The target was a metal-dependent transcriptional regulator from Eubacteriales.

Target sequence: MKLHTSGEDYLEAILIQQNRNGCARSVDVAEFLGVSKASVCRAIRLLREGGFVDMDREKLLRLTKVGLEAARRIYERHCLLTEILIALGVDAETAEEDACRIEHDLSADSFGKIREFWQKRTGETESRSALGPEAAEEFGEPARTTA

Starting binder: SEREEELANRVWFLEMPNRLIAARIPQLIRNGSNEKLREEIEKLERIREKARELLEEVEDPEELKKLKKLIRSTERLIRRLEREIERREAAQ

This is the structural model for those sequences.
């Protein structure tokens, strides 16, 4: 039940399909986004005209250099915003849905500041954990997971 | 080089979902069904396998370090989720 899909959603979907399957087909993009094949064809035509997407002789979708940069930018936003919302206490499913709503609407400057803030905060948290004054945490958490 | 950039992008693309799964785990353990826990394990196993494949292709020392850290992270997350499933099944 999608009311509309931005061109950035299509670029992100193509990137995800390429990395999961080694190739990206229009039918897989349609299934992933929950939209009709006709909607995908229309969006791909516009993205090709804009220089974001190419289609090879086998009808496989490929991101141009500019398209790949845009797709990765949006995917990074999605992942980081989701992580931040989860850390703030938002339910994980809600966090992912809200990230999808927000990721397209942020200016590059605002997102850059959010990323800097979060990177600094996770760096401070990692340092504080390493220096932990007491060993009370050694029981339930033998290893930490960081990116 | 273009190949070095391609490989670094593939490493990056594995690191991001692993980080998201790690962030979700406390909530999954509190509220998630065993089916959801197993779904996340399957995602982590796929990440681990792709990371192992990349270990054979990557030569840049910094990217190798990231891959080894990623593999250790996925293994720890898998074990944590598996132990939770085992604990739940033992309590039945």
């Amino acid at each position: 039940m999608k009311l509309h899909t931005s061109g950035e959603d299509y670029l992100e979907a193509i990137l995800i399909q390429q990395n999961r399957n080694g190739c990206a087909r229009s039918v897989d993009v349609a299934e992933f986004l929950g939209v009709s094949k006709a909607s995908v064809c229309r969006a791909i035509r516009l993205l090709r005209e804009g220089g974001f997407v190419d289609m090879d002789r086998e009808k496989l979708l490929r991101l141009t250099k500019v398209g790949l940069e845009a797709a990765r930018r949006i995917y990074e936003r999605h992942c980081l915003l989701t992580e931040i919302l989860i850390a703030l206490g938002v339910d994980a499913e809600t966090a992912e849905e809200d990230a999808c709503r927000i990721e397209h609407d942020l200016s590059a400057d605002s997102f850059g500041k959010i990323r800097e803030f979060w990177q600094k905060r996770t760096g401070e948290t990692e340092s504080r954990s390493a220096l932990g004054p007491e060993a009370a945490e050694e029981f339930g958490e033998p290893a930490r997971t960081t990116a | 080089s273009e190949r070095e950039e391609e490989l670094a992008n593939r490493v990056w693309f594995l690191e991001m979902p692993n980080r998201l799964i790690a962030a979700r785990i406390p909530q999954l353990i509190r509220n998630g069904s065993n089916e959801k826990l197993r779904e996340e394990i399957e995602k982590l196993e796929r990440i681990r396998e792709k990371a192992r494949e990349l270990l054979e292709e990557v030569e840049d020392p910094e990217e190798l370090k990231k891959l080894k850290k990623l593999i250790r992270s996925t293994e720890r997350l898998i074990r944590r989720l598996e132990r939770e499933i085992e604990r739940r099944e033992a309590a039945q």

All structures and binding effects here were predicted rather than measured, and may be mistaken.

The first candidate, E15R in binder helix 1, left predicted binding about where it started. E15 had no lasting contact with the target. The arginine reversed the charge and the binder settled differently, but the new side chain only grazed target E126, apparently too little to matter. The starting design remained the reference.

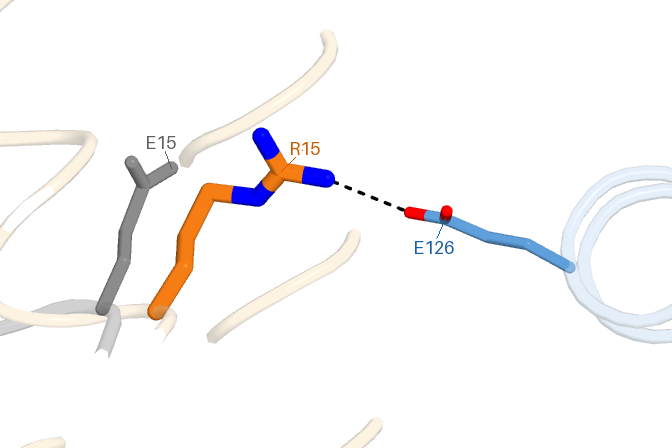
E15R is shown with target E126, with the old side chain in gray, the new one in orange and target residues in blue. Only one of the repeated predictions is pictured each time, with dashes for its possible hydrogen bonds; the text goes by what most predictions agree on, which may be fewer bonds.

Q27Y, further along helix 1, was predicted to weaken binding. Q27 had hydrogen-bonded to the backbone of target V90 and A92 and rested against D91 and A92, where a loop meets a helix. With tyrosine, the binder could not be placed reliably. A rigid ring was probably a poor substitute for the amide that made those bonds.

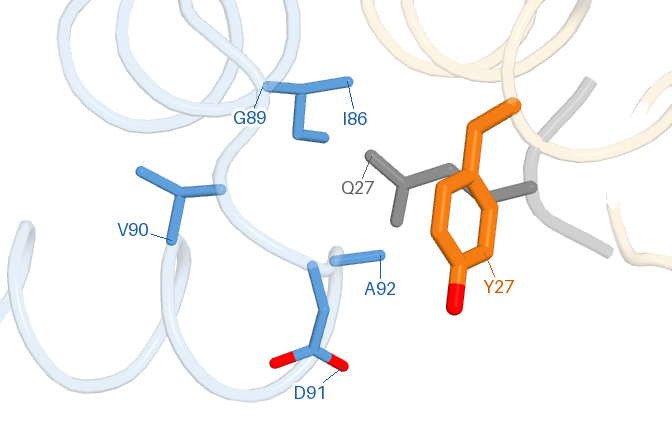
Q27Y is shown with target I86 and G89 through A92.

N9K, in helix 1, gave a poorer predicted binder. N9 had lain against target R72 and hydrogen-bonded to it, whereas the lysine candidate had no dependable bound arrangement. A positive charge beside that arginine may have been repelled, though there were no reliable new contacts to check this against.

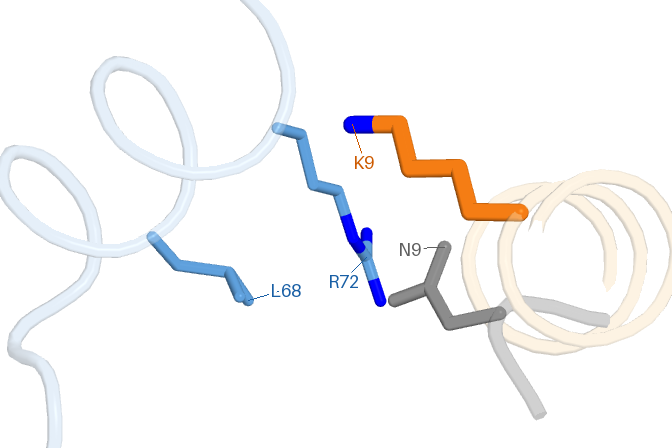
N9K is shown with target L68 and R72.

With Q27L, the design was expected to be a weaker binder than the reference. Its position on the target became uncertain. Leucine is close to glutamine in size but has no polar group on its side chain, so the likely cost was the hydrogen bonding to the backbone of target V90 and A92.

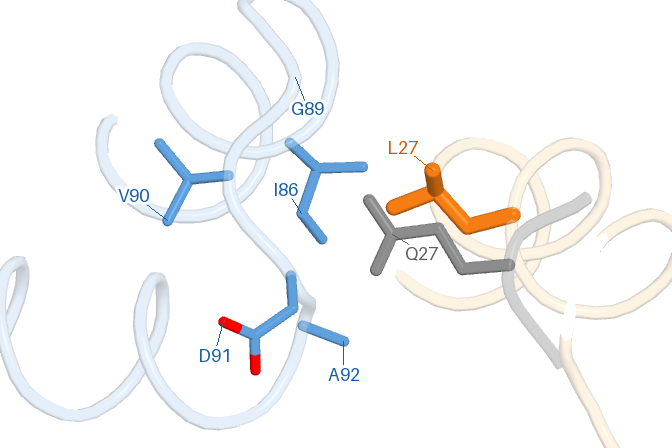
Q27L is drawn alongside target I86, V90, D91 and A92.

K69E, in helix 3, made no appreciable difference to predicted binding and was not kept. Although the binder moved on the target, neither lysine nor glutamate held a steady contact there, which may explain why a charge reversal was tolerated.

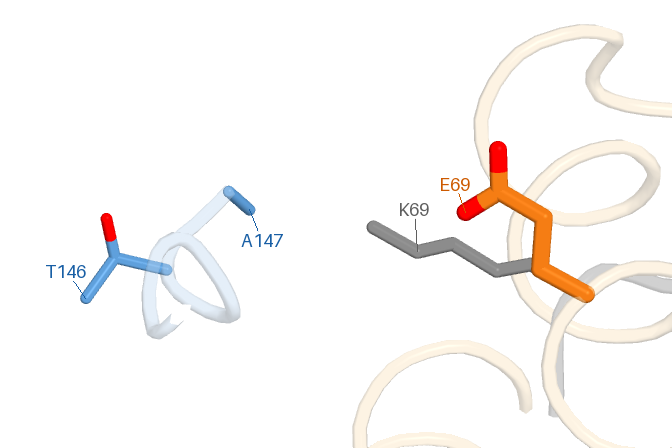
K69E is shown with target T146 and A147.

The helix 1 change R24F was predicted to weaken binding greatly. R24 had leaned on target A92, and with phenylalanine no trustworthy placement emerged. That contact alone did not explain so large a loss. Target E93 and E96 make the region acidic, so it may suit a flexible, positive side chain better than a hydrophobic ring.

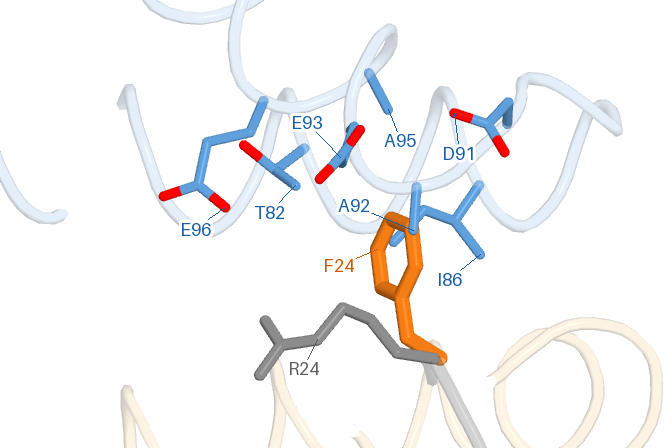
R24F is overlaid on the earlier design's pose, with target residues including I86, A92, E93 and E96.

M16K, in helix 1, produced a better predicted binder and became the reference. M16 had sat against target Y75 and C79, and K16 touched the same residues as the binder repositioned. Lysine's hydrocarbon stem could plausibly stand in for methionine while its charge complemented nearby target E76. No salt bridge was seen, however, so the cause of the gain stayed uncertain.

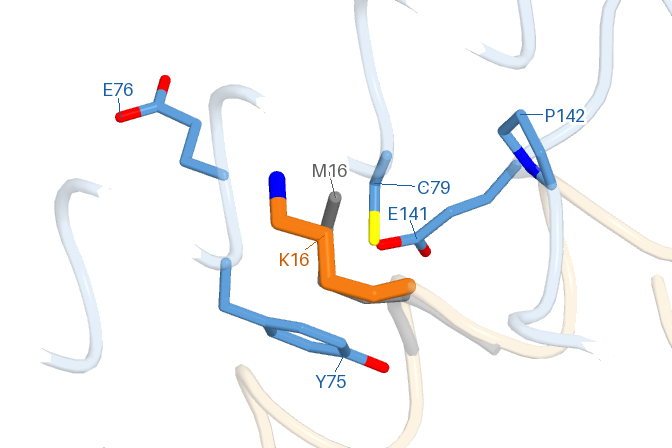
M16K is shown with target Y75, E76, C79, E141 and P142.

Adding P26Q to helix 1 left expected binding level with the new reference. Neither residue engaged the target consistently. An altered placement brought binder A23 against target E83 and binder Q27 against target A92, without evident benefit, and the change was dropped.

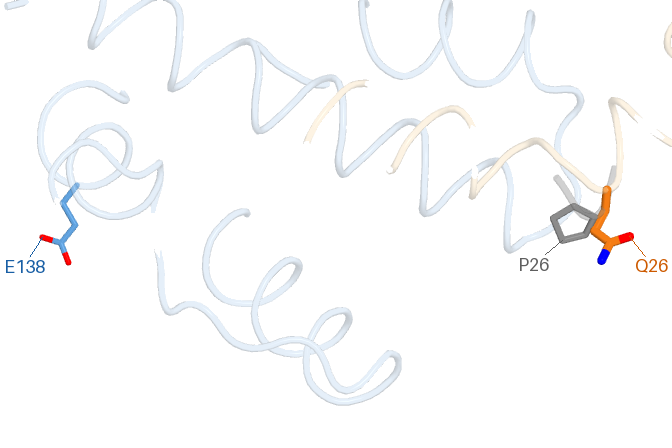
P26Q is drawn with target E138.

P26A was also predicted to bind about as well as the reference. Alanine, like proline, found no stable partner, while the binder adjusted so that its A23 met target E83 and its R24 met target I86. Both replacements suit a helix better than proline, which suggested that P26 was costing little. It stayed in place.

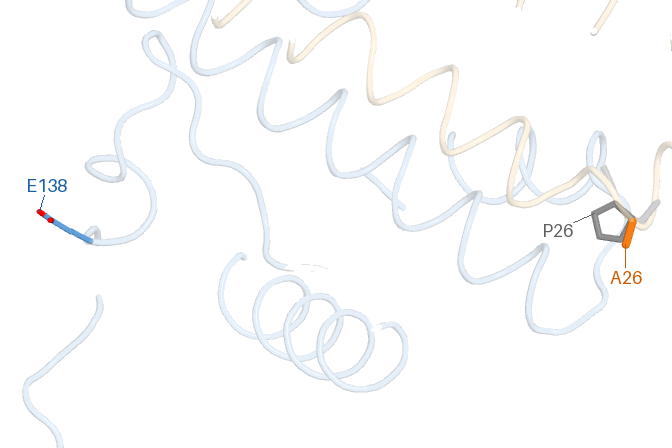
P26A is drawn with target E138.

P17M, in the middle of helix 1, was predicted to strengthen binding by a large margin. Both proline and methionine only brushed target Y75, so direct contact did not account for it. As the binder reseated, its N9 lost the hydrogen bond to target R72 and met target L68, and its K50 gained a hydrogen bond to the backbone of target R20. Proline lacks the backbone NH that a regular helix needs, and removing it here may have let the main binding helix fit better. The reference now carried M16K and P17M.

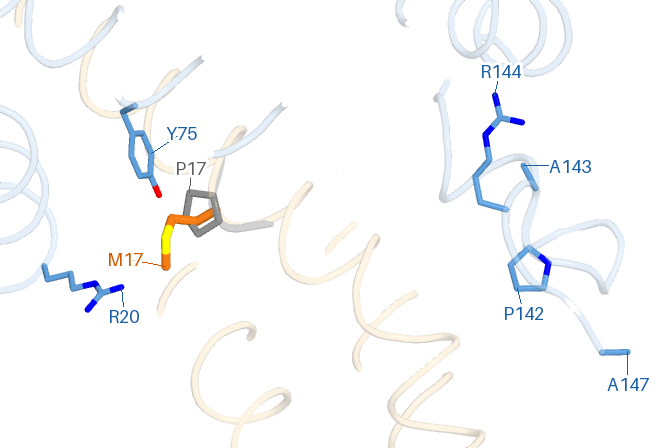
P17M is shown with target residues including R20, Y75 and P142 through R144.

The candidate with L77E in helix 3 was neither a better nor a poorer predicted binder. Position 77 had no persistent target contact before or after. Binder N9 left target L68 and recovered its contact and hydrogen bond with target R72, apparently an even trade. The reference was unchanged.

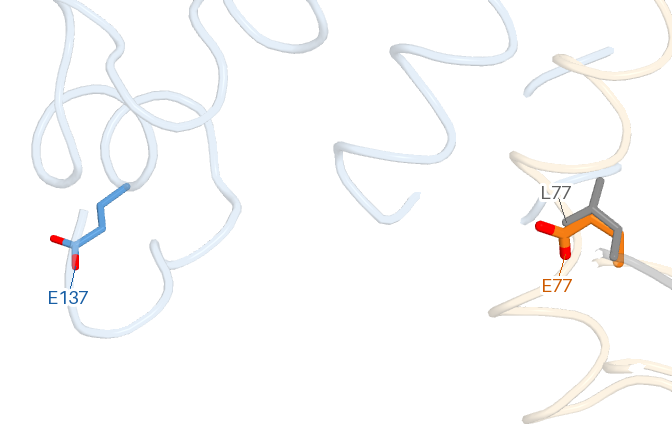
L77E is shown with target E137.

Q27W made a much poorer predicted binder. The binder moved, and tryptophan still lay against target D91 and A92, but the hydrogen bonds to the backbone of target V90 and A92 were gone. Together with the tyrosine and leucine results, this suggested that covering the patch was insufficient and that glutamine's slim, polar side chain was what suited it.

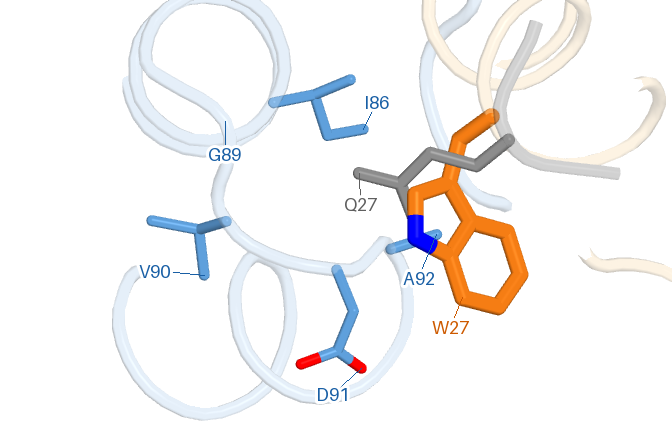
Q27W appears with target I86 and G89 through A92.

Predicted binding held steady with R72M in binder helix 3, and the change was set aside. Neither the arginine nor the methionine maintained contact with the target, so removing this charge probably cost the interface little.

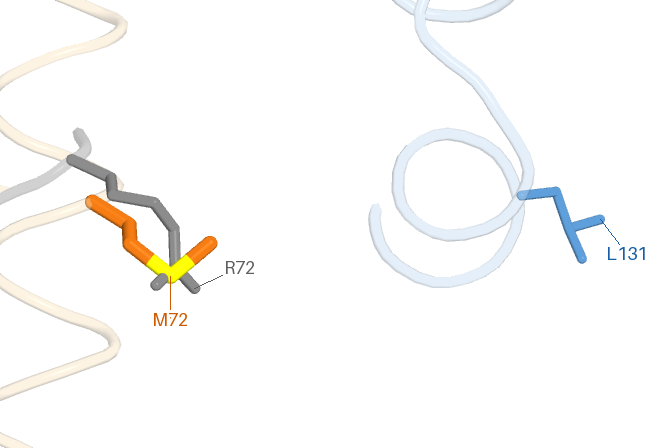
The binder's R72M is shown with target L131.

R19L, in helix 1, was expected to give a weaker binder. R19 had rested against target E83 and formed a salt bridge with it. Leucine kept the contact but could not pair with the carboxylate, which was the likely reason for the loss. The binder shifted and its N9 regained the hydrogen bond to target R72, but that did not compensate.

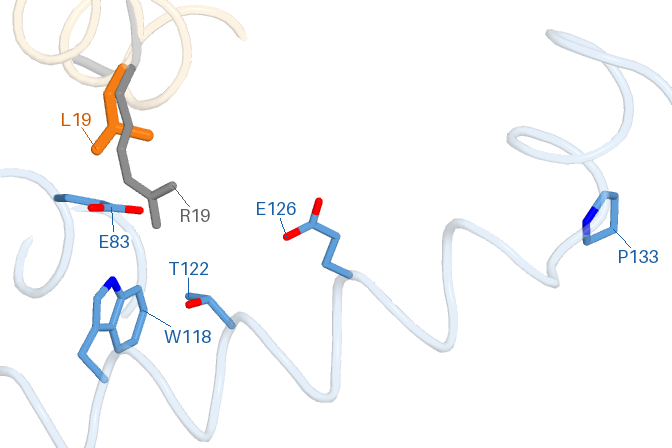
R19L is shown with target E83, W118, T122, E126 and P133.

M17E was predicted to strengthen binding. Where methionine had only skimmed target Y75, glutamate hydrogen-bonded to it and formed a salt bridge with target R20. In the adjusted complex, binder F13 also reached target R20, and binder N9 again touched and hydrogen-bonded to target R72. Glutamate probably preserved the benefit of removing proline while adding a carboxylate suited to both an arginine and a tyrosine hydroxyl. This candidate, with K16 and E17, became the reference.

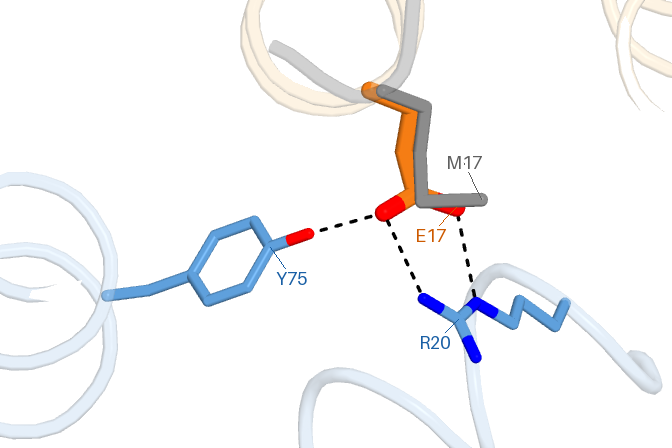
M17E is shown with target R20 and Y75.

R80M, in helix 3, had essentially no effect on expected binding and was not adopted. The binder's placement changed, but neither side chain formed a sustained interaction with the target, as at the other positions tried in this helix.

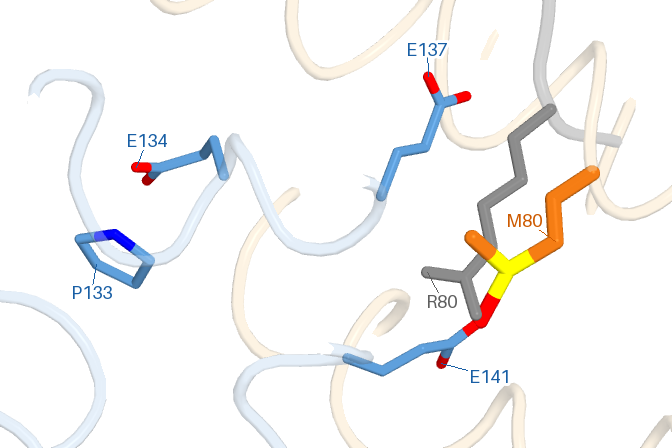
R80M is drawn with target P133, E134, E137 and E141.

The best design overall carried M16K and P17E, the latter reached by way of methionine. It was a far better predicted binder than the starting design, and its interface was modelled with confidence.

Final binder: SEREEELANRVWFLEKENRLIAARIPQLIRNGSNEKLREEIEKLERIREKARELLEEVEDPEELKKLKKLIRSTERLIRRLEREIERREAAQ

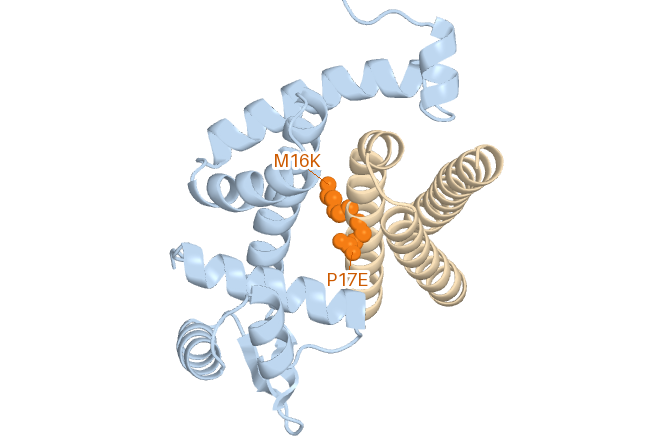
The whole final complex is shown with the target in pale blue, the binder in pale orange and the side chains that differ from the start as orange spheres.

For this target, the predictions favored a binder that presented one helix with a hydrophobic core of contacts and well-matched polar groups around it. In the final model, binder W12 lay against target R72 and Y75, and binder F13 against target L15, I16, N19, R20 and Y75. Binder L20 covered target C79 and T82, binder A23 met target E83, and K50 in binder helix 2 hydrogen-bonded to the backbone of target N19 and R20. These positions were never varied, so their importance was inferred from contacts alone.

Among the binder positions tested, the predictions favored a neutral amide at 9 for target R72, lysine at 16 against target Y75, and glutamate at 17 for target R20 and Y75. They also favored arginine at 19 to pair with target E83, arginine at 24 beside target A92, and glutamine at 27 for the backbone of target V90 and A92. They argued against proline at 17, lysine at 9, and hydrophobic or aromatic replacements like those tried at 19, 24 and 27. Changes at 26 and in helix 3, which lacked steady target contacts, offered no predicted gain.